# Side-chain replacements in a nanobody against a bacterial KaiB domain-containing protein

The target is a KaiB domain-containing protein from bacteria.

Target sequence: MDCSAIYKFRLYVAGDAPNSMQALENLQTLCDAHLAQHYEIEVVDVFREQMRALEDGVFMTPTLLKLEPPAVRRIVGSLKQTEDVLLALGLPPR

Starting nanobody sequence: EVQLLESGGGEVQPGGSLRLSCAASGFTFSSYDMSWYRQAPGKQREWVSTILSSGTTYYAESVKGRFTISRDNAKNTLYLQMSSLRAEDTAVYYCARGQRPGPTPYTIRGPAVWGQGTLVTVKP

Here is the predicted structure of the unmutated complex.
């Protein structure tokens, strides 16, 4: 049932800073393992799109927003701890 | 029919270089985001790099600075230039196409179509 839904994420990054790129890698790994092909990750560079960061209330990078399915969730940091990230996003383990 | 065919794999010494190619057919290549993944024996397939239809590139931290993804839309070919290769880079490398043309130039989507893979072996 959930495999037909598309999870939509927005990851705020600071250019190509190492912890921002680590967050992207960790998110892709998590999505590939737990969501198969049913995800989209929009990468938003705060140096290029400052107004979007303000509108989303993002003051630190990296910051992940899960936008769909409801409810919206957010996590600050490099997303290193997979089980903690799954819990924070409201995803079942595995 | 959609096909992705990787080539360019082989054996290489540590510190060496290889260029992988992925010949694409059966779809409008320039409209799709393209990715490289790899899978070492006994491990899960892992993301390596993505190039969006816009030309924007992203890299896994473990390969950043050593690998360069590129595309030639006139030849319907995706490339991965690998340098400073290490033993842990040994894997089957897969070309992958996104699910559909993206709605924005900065959106990564889960891959929907996979090639058969090309083996890269970095000698210990």
């Amino acid at each position: 049932m959930d495999c037909s839904a598309i999870y939509k994420f927005r990851l705020y990054v600071a250019g190509d800073a190492p912890n921002s790129m680590q967050a992207l890698e960790n998110l892709q790994t998590l999505c590939d393992a737990h969501l198969a092909q049913h995800y989209e990750i929009e990468v938003v560079d705060v140096f290029r799109e400052q107004m979007r960061a303000l509108e989303d209330g993002v003051f630190m990078t990296p910051t992940l927003l899960k936008l769909e399915p409801p409810a919206v969730r957010r996590i600050v940091g490099s997303l290193k701890q997979t089980e903690d990230v799954l819990l924070a996003l409201g995803l079942p383990p595995r | 029919e959609v096909q992705l065919l990787e080539s360019g794999g082989g054996e290489v010494q540590p510190g060496g270089s290889l260029r992988l190619s992925c010949a694409a057919s059966g779809f409008t290549f320039s409209s799709y985001d393209m990715s490289w993944y790899r899978q070492a024996p006994g491990k899960q397939r892992e993301w390596v790099s993505t190039i969006l239809s816009s030309g924007t590139t992203y890299y896994a931290e473990s390969v950043k600075g050593r690998f360069t993804i590129s595309r030639d839309n006139a030849k319907n070919t995706l490339y991965l230039q690998m340098s400073s290769l290490r033993a842990e880079d040994t894997a089957v490398y897969y070309c992958a196409r996104g699910q559909r043309p993206g709605p924005t130039p900065y959106t990564i989507r889960g891959p929907a179509v996979w090639g058969q893979g090309t083996l890269v072996t970095v000698k210990p």

All structures and binding effects here are model predictions, and experiments might show otherwise.

## Round 1: p.Gln99Gly + p.Pro103Ser

Both replacements lie in the binder's CDR3 loop. Gln99 rests against target Gln37 and hydrogen-bonds to its backbone, while Pro103 has no lasting contact. Versus the parent sequence, meaning the best design so far, this variant is probably the weaker binder. It cannot be placed reliably on the target, and the effects of the two replacements cannot be separated.

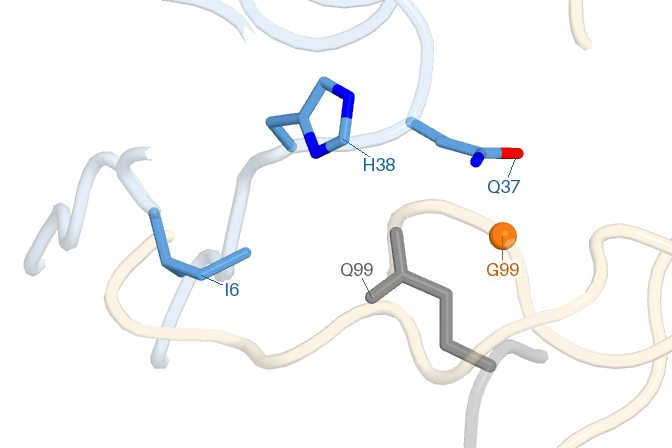
The p.Gln99Gly replacement overlaid on the parent pose, with the old residue gray, the new one orange, and target Ile6, Gln37 and His38 blue. Here and below, any dashes link polar atoms that lie close in one sampled model; some don't hold up in repeat predictions, and the text doesn't count them.

## Round 2: p.Thr104Ser

Binder Thr104, in CDR3, only grazes target Glu42. For this binder, p.Thr104Ser is predicted to hinder binding. No dependable bound structure emerges. Serine keeps the hydroxyl and drops a methyl group, which may alter the loop's preferred shape, but so faint a contact does not explain the loss.

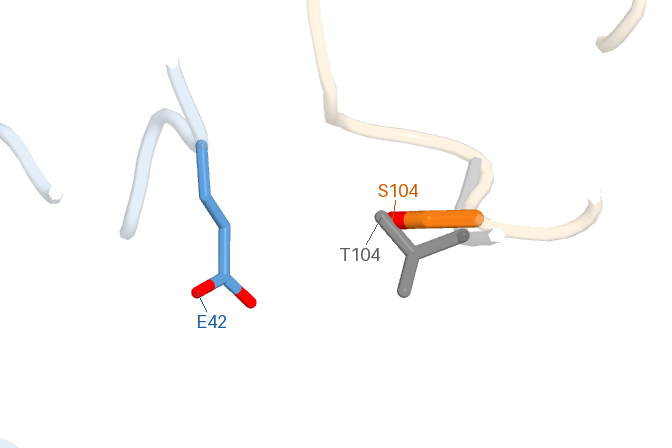
The p.Thr104Ser replacement beside target Glu42.

## Round 3: p.Gln99Gly + p.Thr104Ser

This pair removes the binder side chain that hydrogen-bonds to target Gln37 and trims the one brushing target Glu42. The variant's affinity is estimated to be lower than that of the parent sequence. Its placement is uncertain, leaving only the observation that glycine at 99 fails to rescue serine at 104.

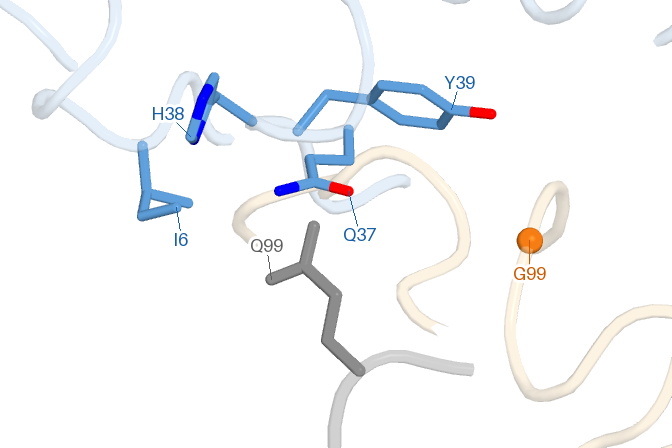
The p.Gln99Gly replacement overlaid on the parent pose, near target Gln37, His38 and Tyr39.

## Round 4: p.Gln99Ser + p.Ile108Ser

Binder Gln99 contacts target Gln37. Ile108, also in CDR3, nestles against target helix residues Leu24 and Gln28 while its backbone pairs with target Ile41. Consider serine at both positions: it is expected to hurt binding. The new contacts are unresolved. A small polar side chain probably covers Leu24 poorly, although the change at 99 may contribute.

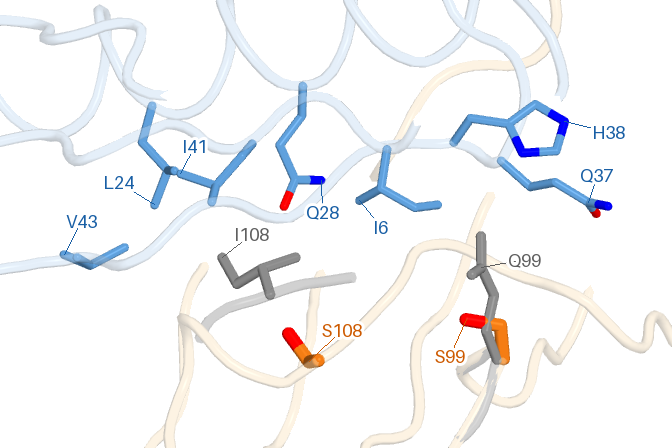
The p.Gln99Ser + p.Ile108Ser replacements overlaid on the parent pose, with target Leu24, Gln28, Gln37 and Ile41.

## Round 5: p.Tyr106Lys + p.Thr107Arg

In CDR3, Tyr106 pairs its backbone with target Val43, and both leans on and hydrogen-bonds to target Arg48. Binder Thr107 lies against target Glu42. Relative to the parent sequence, computed binding deteriorates, and no trustworthy complex results. Positive charges might seem suited to this acidic target strand, but lysine gives up the aromatic ring and may repel Arg48. Either replacement could be responsible.

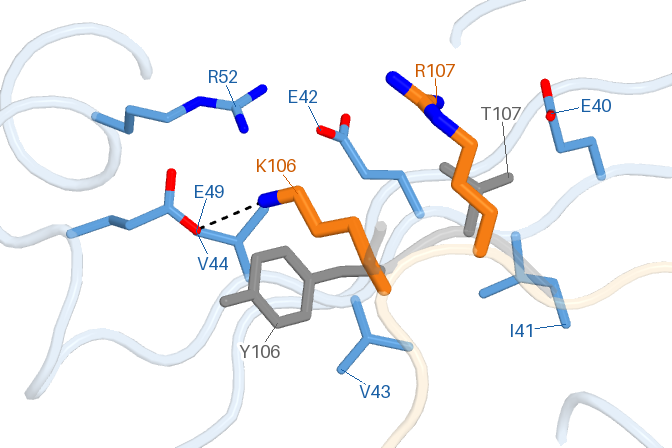
The p.Tyr106Lys + p.Thr107Arg replacements with target Glu40, Glu42, Val43 and Glu49.

## Round 6: p.Pro103Ser + p.Thr104Ser

Binder Pro103 has no stable partner on the target, and Thr104 just reaches target Glu42. With serine at both, predicted affinity increases greatly, and this variant becomes the parent sequence.

Neither serine holds a steady contact, but binder Pro111 now settles against target Tyr39. Proline restricts the backbone and threonine's branched side chain biases it, so replacing both may let CDR3 seat itself better. The benefit seems to depend on the combination: p.Thr104Ser is unfavorable alone, as is p.Pro103Ser when paired with p.Gln99Gly.

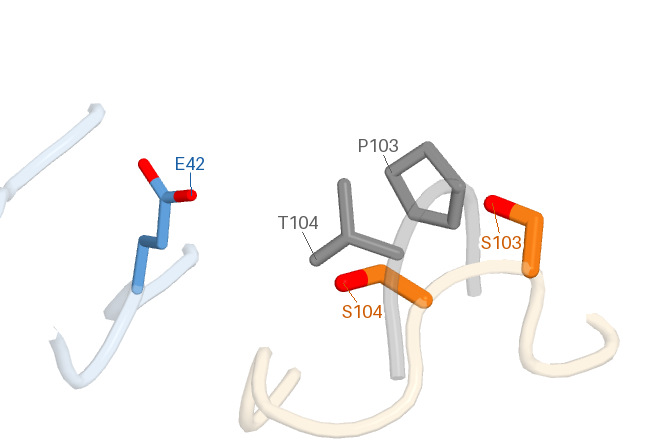
The p.Pro103Ser + p.Thr104Ser replacements with target Glu42.

## Round 7: p.Pro111Arg

The ring of binder Pro111, in CDR3, lies against target Tyr39. Versus the new parent sequence, the arginine variant is probably a far weaker binder. It has no well-defined position on the target. Proline offers a compact nonpolar surface that suits an aromatic neighbor, and a long, charged side chain plausibly sacrifices both that fit and local rigidity.

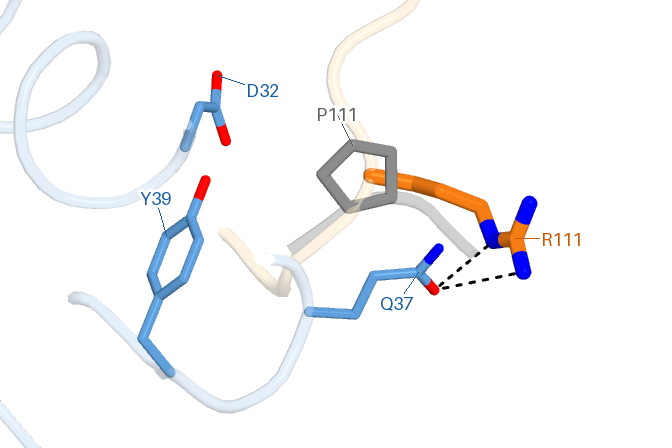
The p.Pro111Arg replacement with target Asp32, Gln37 and Tyr39.

## Round 8: p.Ile108Ala

Binder Ile108 links two target elements, meeting the helix at Leu24 and Gln28 and the strand at Ile41. For this binder, p.Ile108Ala is predicted to hinder binding severely. The bound arrangement is uncertain, but alanine's lone methyl group probably cannot reach the helix. Unlike round 4, this variant isolates the importance of position 108.

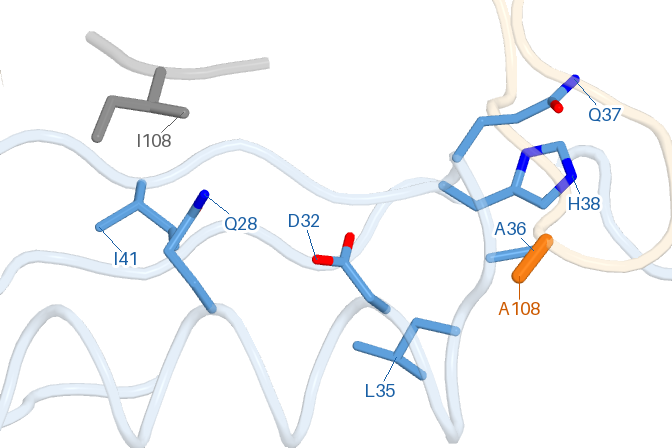
The p.Ile108Ala replacement overlaid on the parent pose, with target Gln28, Asp32 and Ile41.

## Round 9: p.Gln99Gly

In the current parent sequence, binder Gln99 only skims target Gln37. The glycine variant's affinity is estimated to be higher than that of the parent sequence, and the replacement is carried forward with the two serines.

Gly99 remains in marginal contact with Gln37, while binder framework Glu46 now lies near target Glu25, a normally unfavorable meeting of like charges. These contacts do not explain the gain. Shedding a long side chain may ease the loop's fit once its hydrogen bond is gone. The same replacement appears in the unfavorable pairs of rounds 1 and 3, so its value may depend on the surrounding loop.

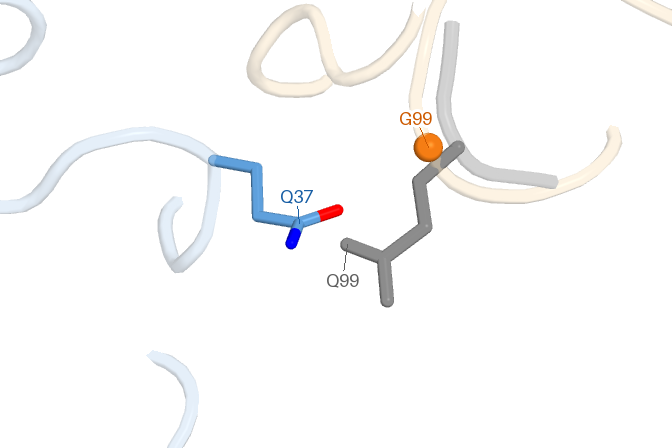
The p.Gln99Gly replacement beside target Gln37.

## Round 10: p.Tyr106Arg + p.Ala112Leu

Binder Tyr106 pairs with the backbone of target Val43 and rests on target Arg48, while Ala112, late in CDR3, touches target Gln37. Relative to the parent sequence, modelled binding deteriorates sharply. No reliable contacts can be assigned. Arginine may repel Arg48 and leucine may crowd Gln37, but their shares are unknown.

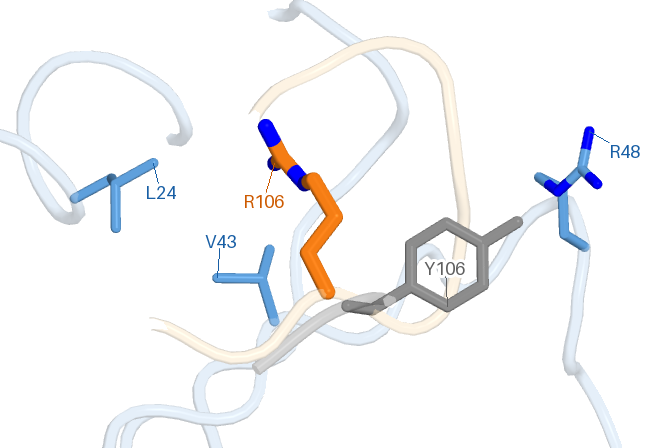
The p.Tyr106Arg replacement with target Leu24, Val43 and Arg48.

## Round 11: p.Thr107Tyr

Binder Thr107 sits against Glu40 and Glu42 on the target strand. With tyrosine there, predicted affinity decreases steeply, and the complex is poorly defined. Threonine is compact and favors an extended backbone, so a bulky ring may disturb the strand pairing made by its neighbors on either side.

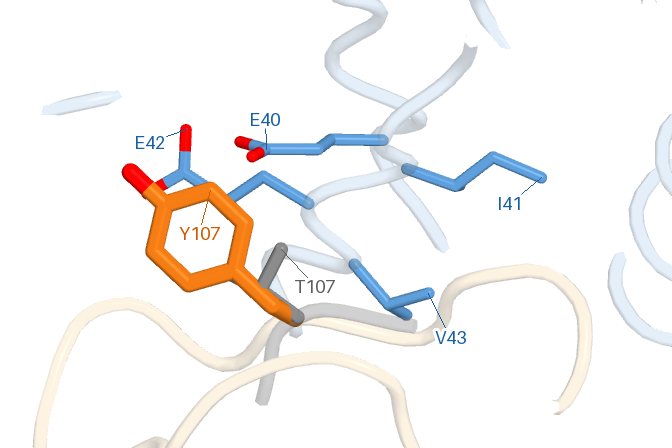
The p.Thr107Tyr replacement along target Glu40, Ile41, Glu42 and Val43.

## Round 12: p.Ile108Val

This replacement takes a single carbon from binder Ile108, whose side chain meets target Leu24 and Gln28. Versus the parent sequence, the variant is probably much the weaker binder.

Val108 keeps the backbone hydrogen bond to target Ile41 but loses touch with both helix residues. Elsewhere, the salt bridge between binder Lys64 and target Asp16 disappears. Strand pairing alone appears insufficient, and even a conservative shortening may shift how the whole nanobody sits.

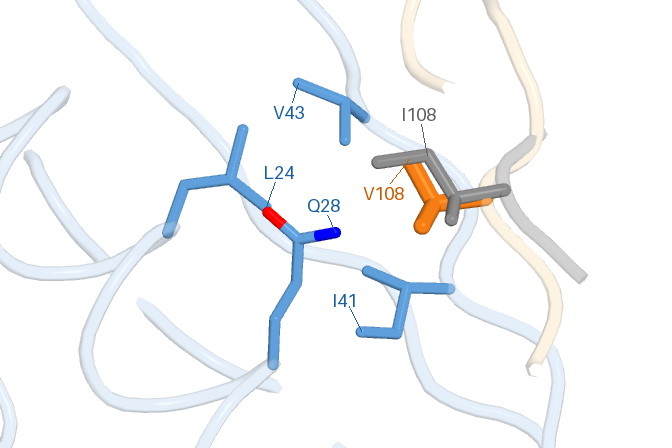
The p.Ile108Val replacement with target Leu24, Gln28, Ile41 and Val43.

## Round 13: p.Tyr106Arg + p.Pro111Arg

Binder Tyr106 engages target Val43 and Arg48, and Pro111 meets target Tyr39 at the strand's other end. For this binder, the two arginines are predicted to hinder binding greatly. The variant finds no convincing placement. Since p.Pro111Arg is already very costly in round 7, this says little about position 106.

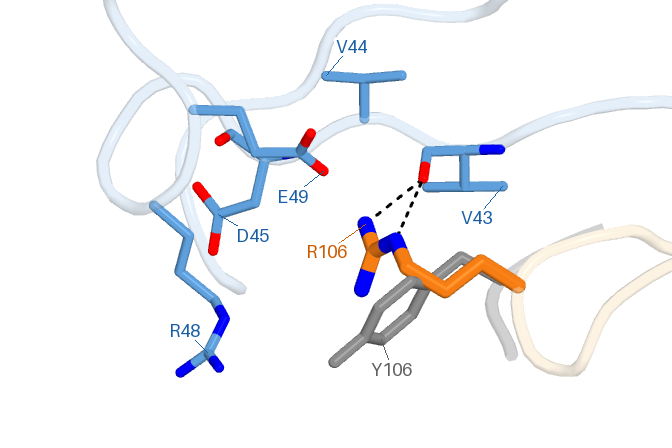
The p.Tyr106Arg replacement with target Val43, Asp45, Arg48 and Glu49.

## Round 14: p.Arg100Phe + p.Ile108Val

Binder Arg100, in CDR3, forms a salt bridge with target Glu40 and a hydrogen bond to the backbone of target Tyr39. Binder Ile108 spans the target's helix and strand. The variant's affinity is estimated to be far below that of the parent sequence, and its geometry is unresolved. Phenylalanine cannot reproduce arginine's polar interactions, but valine alone is enough for a large loss.

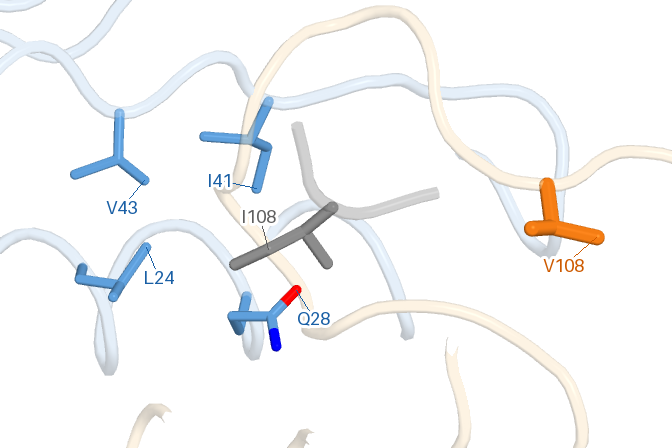
The p.Ile108Val replacement overlaid on the parent pose, with target Leu24, Gln28, Ile41 and Val43.

## Round 15: p.Arg100Ile + p.Tyr106Arg

Binder Arg100 holds target Tyr39 and Glu40, while Tyr106 contacts target Val43 and Arg48. Consider this pair, which in effect moves an arginine along the loop: it is expected to hurt binding badly. No credible bound structure is available. Net charge is unchanged, suggesting that the position of the charge, the lost ring, or both matter.

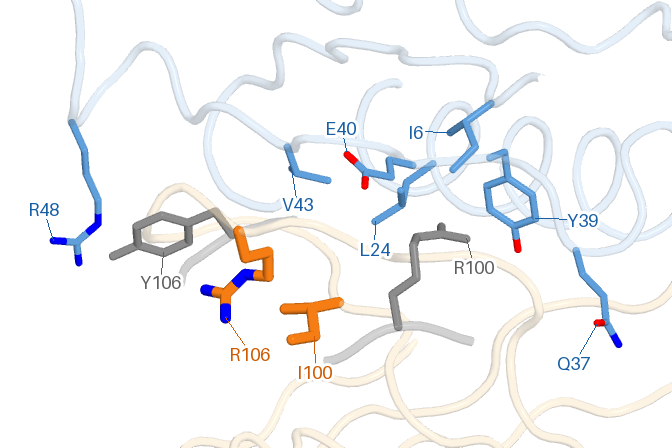
The p.Arg100Ile + p.Tyr106Arg replacements with target Tyr39, Glu40, Val43 and Arg48.

## Round 16: p.Tyr106Leu

Here binder Tyr106, the partner of target Val43 and Arg48, changes alone. Relative to the parent sequence, computed binding deteriorates markedly. The variant's contacts remain uncertain. Leucine is uncharged, so repulsion cannot account for every loss involving this position. A likelier common cause is removal of the flat aromatic ring, a good partner for an arginine side chain.

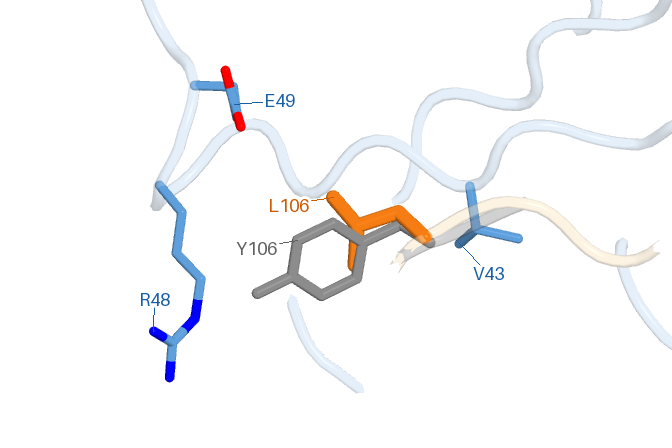
The p.Tyr106Leu replacement with target Val43, Arg48 and Glu49.

## Round 17: p.Ile108Trp

Binder Ile108, lodged against target Leu24 and Gln28, gives way to the largest aromatic side chain. Predicted affinity decreases greatly, with no secure placement on the target. Tryptophan is probably too bulky. Together with alanine and valine, it suggests that this site selects for size and shape as well as hydrophobicity.

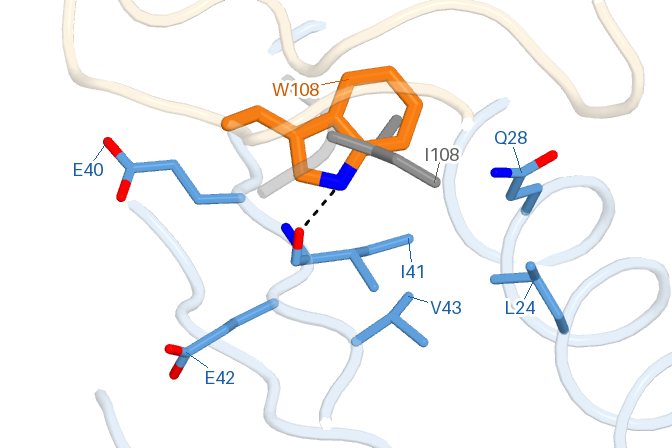
The p.Ile108Trp replacement with target Leu24, Gln28, Ile41 and Val43.

## Round 18: p.Arg100Tyr

Binder Arg100, which bonds to target Glu40 and the backbone of target Tyr39, now changes alone. Versus the parent sequence, the tyrosine variant is probably a far weaker binder. How it would sit is unclear. Tyrosine can donate a hydrogen bond but cannot form the salt bridge, a shortcoming shared by phenylalanine and isoleucine that points to a need for positive charge here.

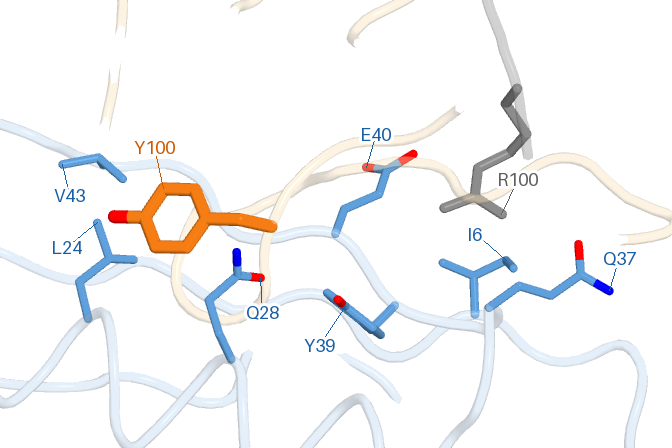
The p.Arg100Tyr replacement overlaid on the parent pose, with target Gln37, Tyr39 and Glu40.

## Round 19: p.Ser31Asp + p.Gly99Ser

Binder Ser31, in CDR1, has no persistent target contact, and Gly99 scarcely reaches target Gln37. For this binder, the pair is predicted to be roughly binding-neutral, and the parent sequence is retained. Asp31 likewise finds no steady partner, and Ser99 only brushes Gln37. Both positions seem peripheral enough to tolerate these changes, although opposing effects could cancel.

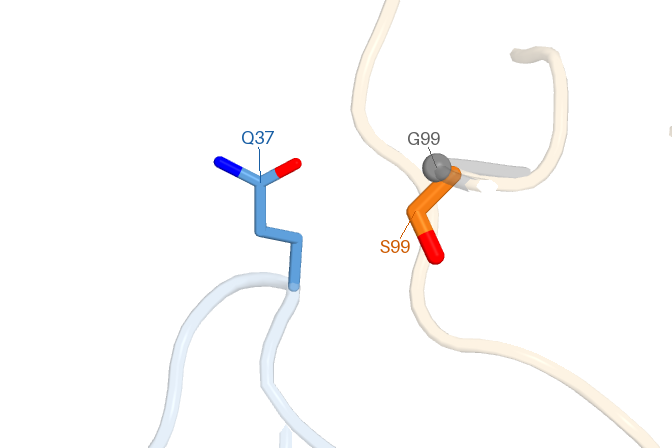
The p.Gly99Ser replacement beside target Gln37.

## The resulting design: p.Gln99Gly + p.Pro103Ser + p.Thr104Ser

The best design overall comes from round 9. It is predicted to bind far better than the starting nanobody, and its interface is modelled with moderate confidence.

Final sequence: EVQLLESGGGEVQPGGSLRLSCAASGFTFSSYDMSWYRQAPGKQREWVSTILSSGTTYYAESVKGRFTISRDNAKNTLYLQMSSLRAEDTAVYYCARGGRPGSSPYTIRGPAVWGQGTLVTVKP

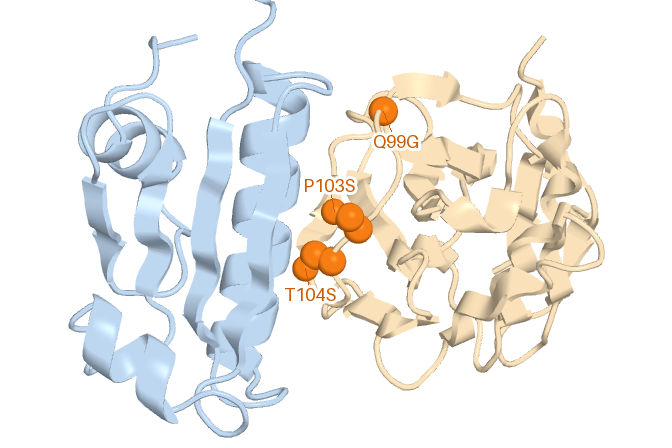
The final complex, with the target pale blue, the binder pale orange, and p.Gln99Gly + p.Pro103Ser + p.Thr104Ser as orange spheres.

## What this target wants from a binder

The predictions favor a CDR3 that runs alongside the target strand, with the backbones of binder Tyr106, Ile108 and Gly110 bonded to target Val43, Ile41 and Tyr39, respectively. The preferred binder side chains are arginine at 100 for target Glu40, tyrosine's ring at 106 for target Arg48, and compact threonine at 107 for target Glu40 and Glu42. Isoleucine at 108 fits target Leu24 and Gln28, and proline at 111 suits target Tyr39.

Outside CDR3, binder Tyr37, Trp47, Tyr58, Ala60 and Glu61 line the target helix, and binder Lys64 pairs with target Asp16. These positions are never varied, so their preferences remain untested.

Small residues are favored at binder positions 99, 103 and 104 in combination, probably through their effect on loop shape. The predictions argue against shrinking or enlarging binder Ile108, removing the ring at 106 or the charge at 100, adding bulk at 107, or introducing positive residues along the paired segment merely because the target strand is acidic.